The target is the SET domain of Set5, a histone-lysine N-methyltransferase from Schizosaccharomyces pombe. The site is a patch of strands and loops, and the binder is an antibody Fv.

Target sequence: YETEIYKVVPIPNKGMGMIAKVKIPVGTRIFAETPLIRTKSDAKEIEEALSTKTKEEQEAFHRLFNAHPDTMGPFLGPFYSNALTIDETKGGMFLLGSRMNHDCSPNVKHTWNPRLDQVTVHAVRDIEAGEEILTTYI

Starting design: VH: QVQLVQSGAELKKPGSSVKVSCKASGYTFNDYNMNWVKQAPGQGLEWIGRILLIYDAVHYNQDFKDKATLTVDKSTNTAYMELSSLRSEDTAVYYCARSDDVDLIDWGQGTLVTVSS VL: DIQMTQSPSTLSASVGDRVTITCKASENIDKRLSWYQQKPGKAPKLLIYGASKLETGVPSRFSGSGSGTDFTLTISSLQPDDFATYYCGQGFQIPWTFGQGTKVEVK

Folding the sequences together gives this model.
């Protein structure tokens, strides 16, 4: 994935990551993304939502990191490891958003935007060209 | 409902300054950006700058960096724009406008500033 | 700075006509383009955001399309209330910039 603002590339010892291509001023929307699936944290609901997607999309879901393969299985594990909050009851799986690495000192914030029906990702400070784009997951 | 109410028209002499206010209501003031836009008589729109209330940051169009100063009073939900060293080409209607990160969503009614000798 | 160029500058039309206004950005701005309507003596009003999304309360006869550098505002059947000046504006890069405007007037 690549735009005029960012690119998704391999990062040494971190797998994939997102890099700024240009200077990004504070408050800039870096991207917005529609969730692949939007569900409660429930294995059956996740599986049902995913079953409506293309084979390629289902494969992309399963390529996401699973921190709990032995305890949560192939649906809840990736969801629990990668989902971003949408509202009080639901999370979303975001194929592009999952390419951002997490850090205690992030340079972006992700937020569900109900007007767009998408997650939006904004710079919370100036980001220099070549700097990794880093979020914090609560 | 969102409302942005601007201060009244101003008649100014060259070399003076003016401070235009924009009082916001109907939304959480600190969750959005406040912008200022110039429209000279019979002309289009020119973005002056914005205050990013979430981040306590101010961005200026370089063309207005030495002309305009943007401030806010969070206790009264009021944004201000001060124009300095007024000249005849500063005669325009000035709008405040609430934005997210991309769009100018709600606009004030405009304030006419007239600069004449 | 990103230059926004609108065409045409003035457009004469009758009620019921299909009206098309174009906006060209000097650089790729993805879909971070908005359309505004302004009537004489009034503030601009947001019509379209994200290139194609209709703002709440705006009639469905308004539509937007485009991505990258080329964008279009369409009024499918012009109504009397639609005689106004229309501006495109980009929110991709500061300073935010606008097209010069398109005045839609009675034929």
């Amino acid at each position: 994935y690549e735009t005029e603002i960012y690119k998704v590339v391999p990062i040494p010892n971190k797998g994939m990551g997102m890099i700024a291509k240009v200077k990004i001023p504070v408050g800039t929307r870096i991207f917005a993304e529609t969730p692949l699936i939007r569900t409660k944290s429930d294995a059956k609901e996740i599986e049902e939502a995913l079953s409506t997607k293309t084979k390629e999309e289902q494969e992309a879901f399963h390529r996401l990191f699973n921190a709990h393969p032995d305890t949560m299985g192939p649906f809840l594990g990736p969801f629990y490891s990668n989902a971003l909050t949408i509202d009080e009851t639901k999370g979303g799986m975001f194929l592009l958003g999952s390419r951002m690495n997490h850090d205690c000192s992030p340079n972006v914030k992700h937020t569900w935007n109900p007007r767009l029906d998408q997650v939006t990702v904004h710079a919370v400070r100036d980001i220099e060209a070549g700097e990794e784009i880093l979020t914090t997951y609560i | 409902q969102v409302q942005l109410v601007q201060s009244g028209a101003e008649l100014k002499k060259p070399g003076s300054s003016v401070k235009v206010s924009c009082k916001a209501s109907g939304y959480t003031f600190n969750d959005y950006n406040m912008n200022w836009v110039k429209q000279a008589p019979g002309q289009g729109l020119e973005w002056i700058g914005r205050i990013l209330l979430i981040y306590d940051a101010v961005h200026y169009n370089q063309d207005f960096k030495d002309k305009a100063t943007l401030t806010v009073d969070k206790s009264t939900n009021t944004a201000y724009m001060e124009l300095s060293s007024l000249r005849s080409e500063d005669t325009a209607v000035y709008y405040c406008a609430r934005s997210d990160d991309v769009d100018l969503i709600d606009w004030g009614q405009g304030t006419l500033v007239t600069v004449s000798s | 700075d990103i230059q926004m160029t609108q065409s045409p500058s003035t457009l004469s039309a009758s009620v019921g006509d299909r009206v098309t206004i174009t906006c060209k950005a000097s650089e790729n701005i993805d879909k971070r383009l908005s359309w505004y309507q302004q009537k004489p003596g009034k503030a601009p009003k947001l019509l379209i955001y994200g290139a194609s999304k209709l703002e709440t309360g705006v009639p469905s006869r308004f539509s937007g399309s485009g991505s990258g550098t080329d964008f279009t505002l369409t009024i499918s059947s012009l109504q009397p209330d639609d005689f106004a000046t229309y501006y495109c504006g980009q929110g991709f890069q500061i300073p935010w910039t606008f097209g010069q405007g398109t005045k839609v007037e009675v034929k």

Numbering runs sequentially along each chain. Binder residues are marked heavy or light, and all others are the target's. Every structure and effect on binding here is a computed judgment, not a measurement. Each variant is built on and compared with the best design so far, and only improvements carry forward.

Heavy Asp100 forms salt bridges with Arg29 and Arg115. Will the target be bound less tightly after changing heavy aspartate 100 to histidine?

Result: Yes, weaker binding is predicted. No reliable binding position emerges. The lost charge may matter in this starting interface.

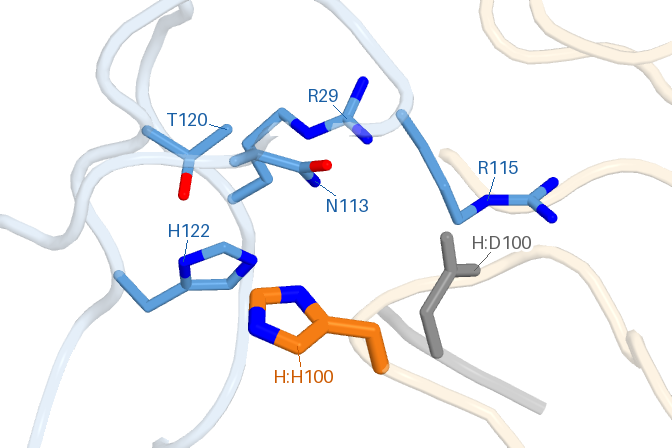
Heavy aspartate 100 (gray) to histidine (orange), with target residues including Arg29 and Arg115 in blue. Dashes in these pictures mark polar contacts in a single prediction; the text counts only contacts that most of the models share.

The next variant changes heavy leucine 52 to phenylalanine, tyrosine 55 to valine, aspartate 100 to glycine and aspartate 101 to threonine. The leucine grazes Val26 and Gly27, the tyrosine rests on them, and both aspartates pair with Arg29. Would dropping it mean missing a better binder?

Result: No, predicted binding declines. Its placement is uncertain, though removing two acids beside an arginine is a plausible cost.

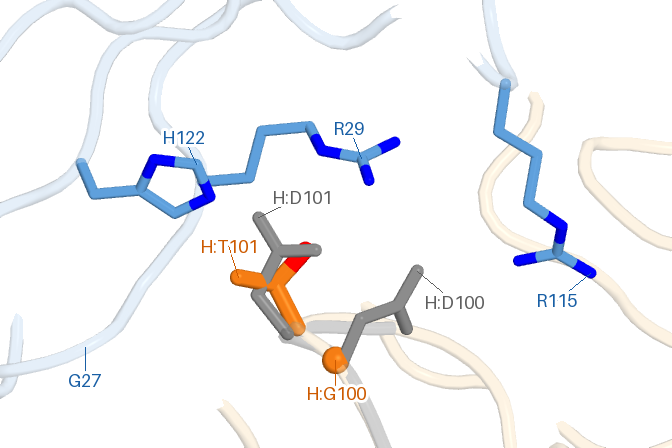
Heavy aspartate 100 to glycine and aspartate 101 to threonine, overlaid on the earlier pose near Arg29 and Arg115.

Heavy Arg50 brushes Val26, while light Tyr49 lies against Arg115 and Leu116. What is changing heavy arginine 50 to serine and light tyrosine 49 to methionine likely to do?

Result: It is expected to diminish binding. The new contacts are unclear, but methionine may substitute poorly for a flat ring against arginine.

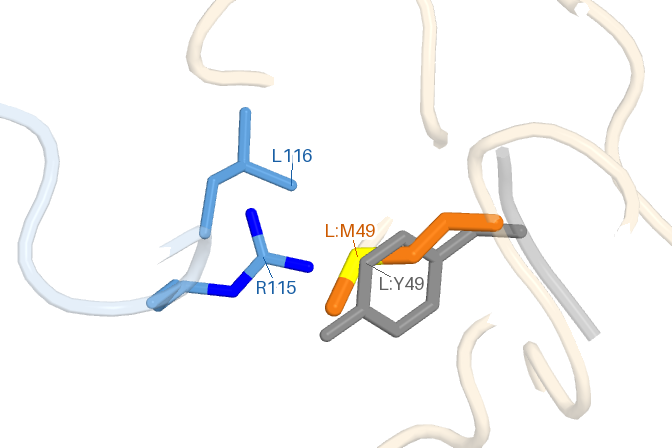
Light tyrosine 49 to methionine, beside Arg115 and Leu116.

Heavy Tyr55 covers Val26, Gly27 and Val124. Does changing heavy tyrosine 55 to histidine tighten the hold?

Result: Seemingly not; the modelled grip loosens. No dependable pose is found. A smaller, more polar ring probably suits this nonpolar patch less well.

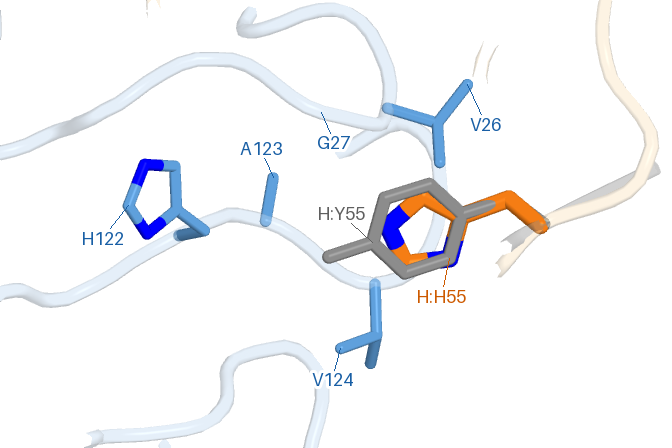
Heavy tyrosine 55 to histidine, beside Val26, Gly27 and Val124.

Heavy Asp101 pairs with Arg29 and hydrogen-bonds to His122. Does changing heavy aspartate 101 to proline make a stronger or weaker binder?

Result: Weaker, by prediction. The binder's position is unresolved, but proline's side chain can make neither bond and may distort the loop.

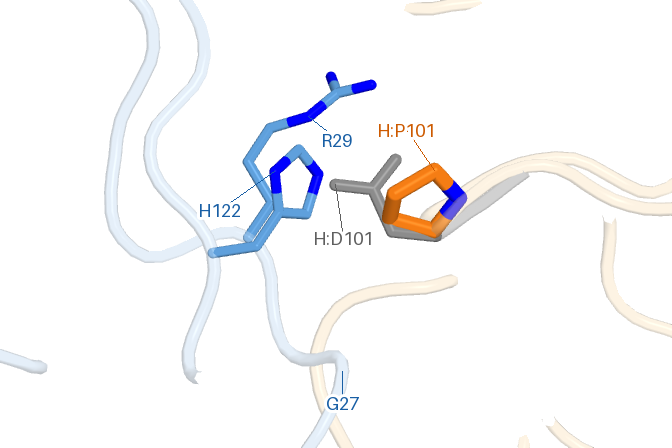
Heavy aspartate 101 to proline, overlaid on the earlier pose near Arg29 and His122.

Heavy Ile105, in CDR-H3, leans on Arg115. Will the target be bound less tightly after changing heavy isoleucine 105 to serine?

Result: No, much tighter binding is predicted, and the replacement is kept. The serine makes no lasting contact, but the binder shifts: heavy Ala57 meets Val26, and heavy His59 hydrogen-bonds to that residue's backbone. Removing bulk may let the antibody settle better.

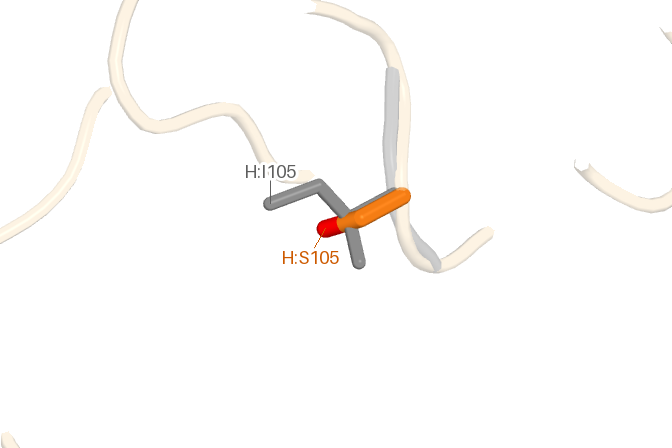
Heavy isoleucine 105 to serine, with the old binder overlaid on the new pose.

Now take heavy tyrosine 55 to aspartate, valine 102 to isoleucine and aspartate 103 to arginine, with light arginine 32 to tyrosine. The old residues touch the Val124 patch, Leu116, Arg115 and Arg29, respectively. Would skipping this variant forfeit a better binder?

Result: No, predicted binding falls sharply. There is no trustworthy pose, but replacing the salt bridge to Arg115 with a like charge could contribute.

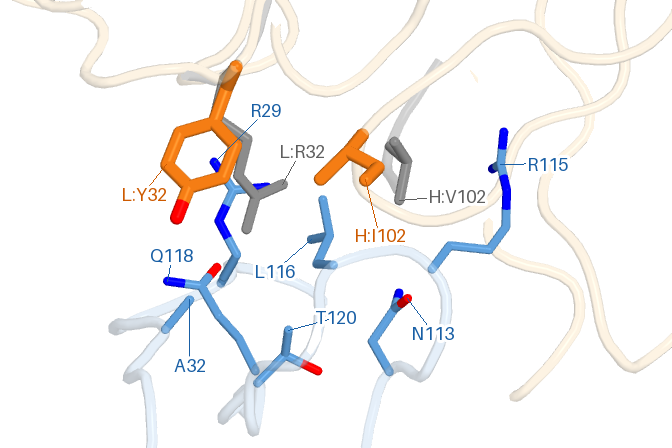
Light arginine 32 to tyrosine and heavy valine 102 to isoleucine, overlaid on the earlier pose near Arg29 and Leu116.

Heavy Tyr55 now rests on Gly27, His122 and Val124, and heavy Val102 on Leu116. What should changing heavy tyrosine 55 to phenylalanine and valine 102 to threonine do?

Result: It is expected to diminish binding greatly. With placement uncertain, the cause could be the missing tyrosine hydroxyl, the polar group beside Leu116, or both.

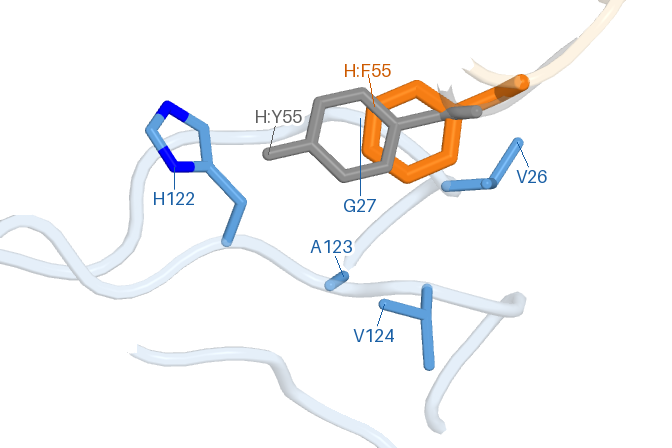
Heavy tyrosine 55 to phenylalanine, beside Gly27, His122 and Val124.

Another variant changes heavy tyrosine 55 to phenylalanine and aspartate 100 to glutamate, plus light lysine 53 to asparagine and phenylalanine 92 to isoleucine. The originals contact the Val124 patch, Arg115, Asp117 and Arg29, respectively. Does it hold on more tightly?

Result: Seemingly not; the computed grip is far looser. Its contacts cannot be assigned, though losing the lysine's salt bridge to Asp117 may play a part.

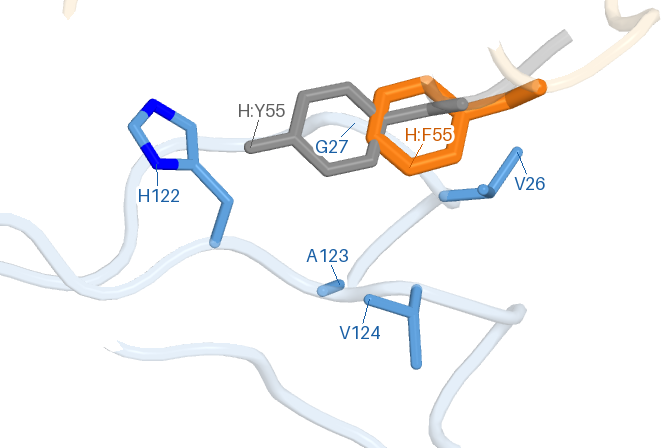
Heavy tyrosine 55 to phenylalanine, near Val26, Gly27 and Val124.

Consider heavy tyrosine 55 to aspartate and aspartate 103 to glutamate, with light glycine 91 to leucine and phenylalanine 92 to tryptophan. The heavy residues meet the Val124 patch and Arg115, while both light residues bond to Arg29 through their backbones. Is this variant stronger or weaker?

Result: Much weaker, by prediction. No clear arrangement emerges. Charge on a nonpolar patch and crowding near Arg29 are both possible causes.

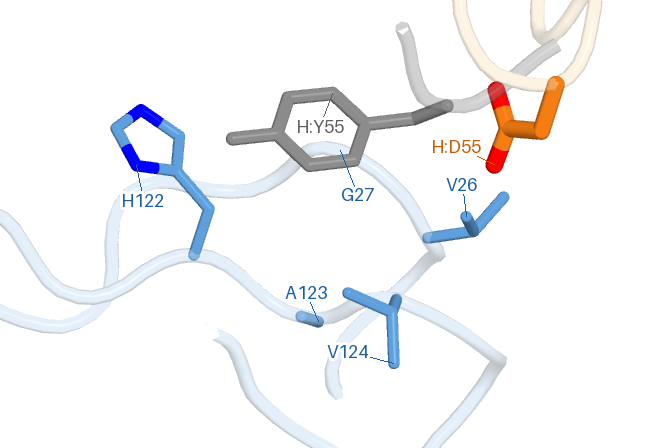
Heavy tyrosine 55 to aspartate, overlaid on the earlier pose near Gly27 and Val124.

Heavy Asp101 engages Arg29 and His122, and light Tyr49 lies against Arg115. Will binding loosen after changing heavy aspartate 101 to arginine and light tyrosine 49 to arginine?

Result: Yes, a large loss is predicted. The geometry is unreliable, but the target's arginines would probably repel the new ones.

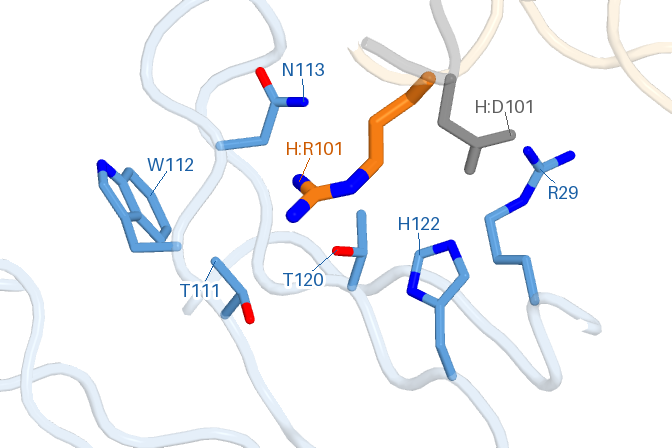
Heavy aspartate 101 to arginine, overlaid on the earlier pose near Arg29 and His122.

Heavy Asp100 and light Tyr49 both contact Arg115. Would passing over heavy aspartate 100 to proline with light tyrosine 49 to isoleucine mean missing a better binder?

Result: No, predicted binding drops steeply. The complex is poorly defined. Proline may strain CDR-H3, and isoleucine lacks tyrosine's flat face.

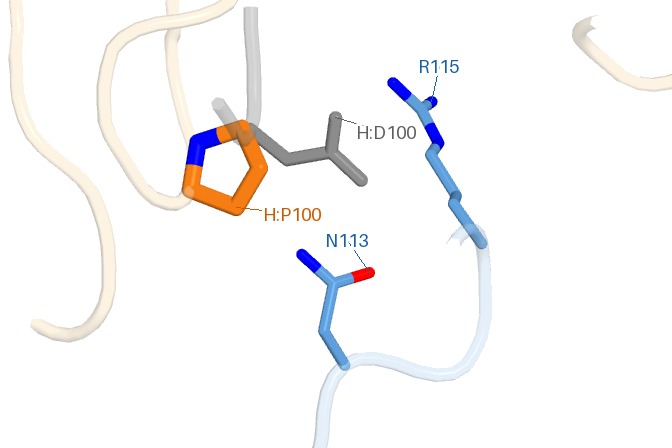
Heavy aspartate 100 to proline, beside Asn113 and Arg115.

Neither heavy Ile54 nor light Asp30 touches the target consistently. What is changing heavy isoleucine 54 to glutamate and light aspartate 30 to asparagine likely to do?

Result: It is expected to enhance binding, and both replacements stay. Heavy Glu54 forms a salt bridge with Lys109, while light Asn30 finds no regular partner. The new charge pair is the likelier reason, though neither replacement is tested alone.

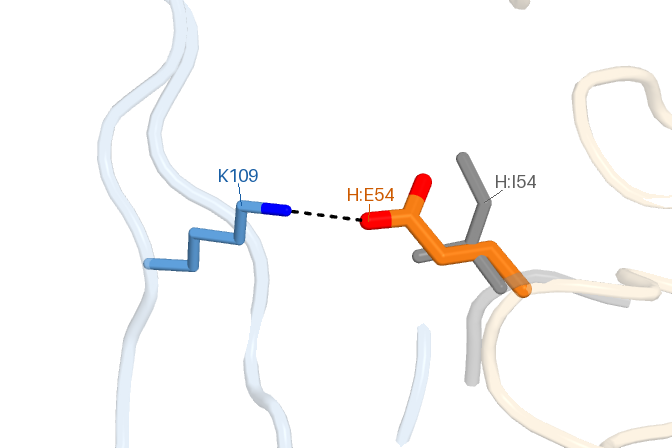
Heavy isoleucine 54 to glutamate, beside Lys109.

Heavy Ser105 has no stable contact, and light Arg32 presses against the like-charged Arg29. Does changing heavy serine 105 to leucine and light arginine 32 to isoleucine tighten the hold?

Result: Seemingly not; the modelled grip loosens. The leucine only grazes Arg115, and the isoleucine brushes Arg29, Ala32 and Gln118. Restoring bulk at heavy 105 may outweigh any relief from repulsion.

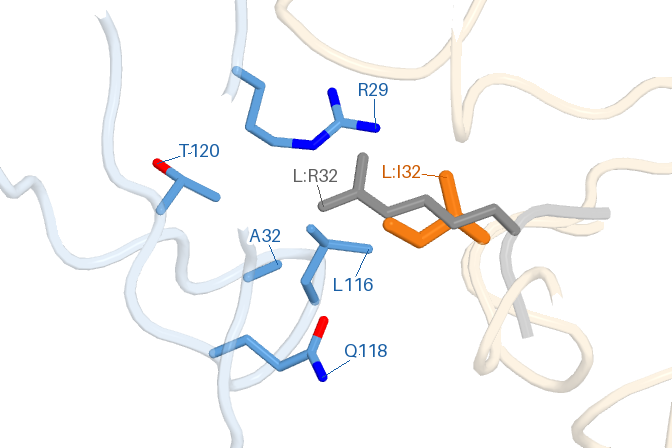
Light arginine 32 to isoleucine, near Arg29, Ala32 and Gln118.

Next come heavy aspartate 100 to tyrosine and light arginine 32 to isoleucine, glycine 91 to alanine and glutamine 93 to arginine. The aspartate pairs with Arg115, and all three light residues touch Arg29, the glutamine only faintly. Is this variant stronger or weaker?

Result: Stronger, by prediction, so all four carry forward. Light Ile32 nestles against Arg29 and Leu116, light Ala91 keeps the backbone bond to Arg29, and light Arg93 has no steady partner. Heavy Tyr100 merely skims Thr111. Heavy Asp101 gains a backbone bond to Arg29, and light Asn30 bonds to Ala32's backbone. Easing repulsion at Arg29 may help offset the lost salt bridge, but no single replacement can be credited.

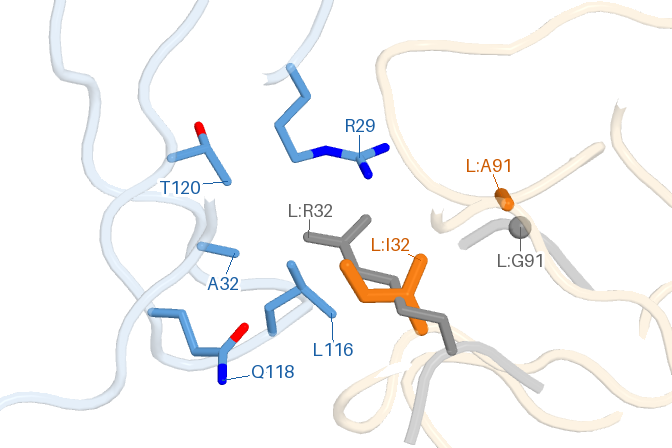
Light arginine 32 to isoleucine and glycine 91 to alanine, near Arg29 and Leu116.

Take heavy glutamate 54 to aspartate, histidine 59 to leucine and aspartate 103 to tryptophan, with light lysine 31 to asparagine. The old acids pair with Lys109 and Arg115, while the histidine and lysine bond to the backbones of Val26 and Leu116. Will the target be bound less tightly?

Result: Yes, far less tightly in the prediction. No convincing pose appears, perhaps because several polar links are disturbed together.

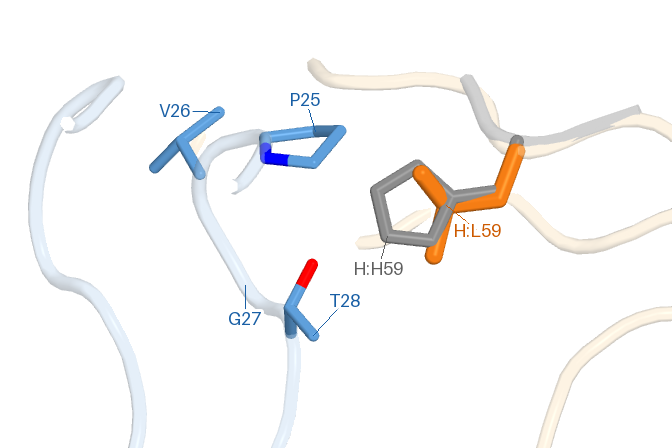
Heavy histidine 59 to leucine, overlaid on the earlier pose near Val26 and Gly27.

Heavy Glu54 pairs with Lys109, and light Ile32 sits against Arg29 and Leu116. Would dropping heavy glutamate 54 to aspartate with light isoleucine 32 to tryptophan mean missing a better binder?

Result: No, predicted binding declines greatly. The salt bridge survives and the tryptophan also reaches Ala32, but the binder shifts. Heavy Tyr100 gains contacts from Trp112 to Pro114, while heavy Tyr55 leaves Val26 and Gly27 and heavy Leu52 leaves Gly27. The bulkier ring or shorter acid may draw CDR-H2 off that loop.

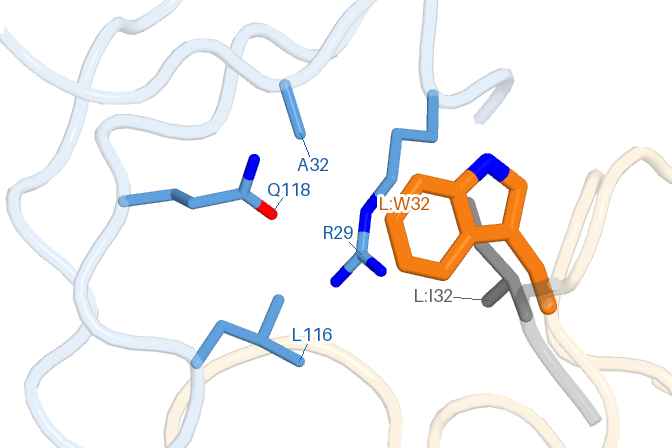
Light isoleucine 32 to tryptophan near Arg29, Ala32 and Leu116, with the old binder overlaid on the new pose.

The best design overall carries heavy Glu54, Tyr100 and Ser105 with light Asn30, Ile32, Ala91 and Arg93. Its interface is confidently modelled, and it is predicted to bind far better than the start.

Final design: VH: QVQLVQSGAELKKPGSSVKVSCKASGYTFNDYNMNWVKQAPGQGLEWIGRILLEYDAVHYNQDFKDKATLTVDKSTNTAYMELSSLRSEDTAVYYCARSYDVDLSDWGQGTLVTVSS VL: DIQMTQSPSTLSASVGDRVTITCKASENINKILSWYQQKPGKAPKLLIYGASKLETGVPSRFSGSGSGTDFTLTISSLQPDDFATYYCGQAFRIPWTFGQGTKVEVK

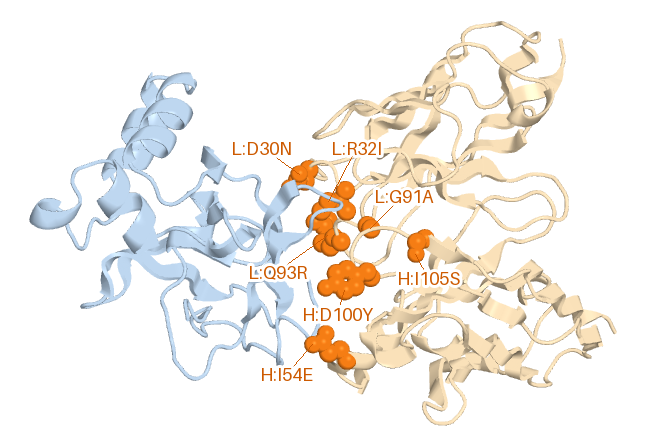
The final complex, with the target pale blue, the binder pale orange and changed side chains as orange spheres.

The predictions favor acids facing the target's basic residues: heavy Asp101 at Arg29, heavy Asp103 and light Glu55 at Arg115, and heavy Glu54 at Lys109. Light Lys53 supplies the opposite charge for Asp117, and the backbones of light 91 and 92 also hold Arg29.

Around these bonds, they favor tyrosine at heavy 55 over Val26, Gly27 and Val124, a hydrogen-bonding histidine at heavy 59, and tyrosine at light 49 against Arg115. Moderate nonpolar side chains at heavy 102 and light 32 suit Leu116. The clearest single gain comes from a small serine at heavy 105, whereas many other preferences rest on combined replacements.

The predictions argue against positive charges facing Arg29 or Arg115, proline at heavy 100 or 101, replacing heavy Tyr55, bulk at heavy 105 and large rings at light 32.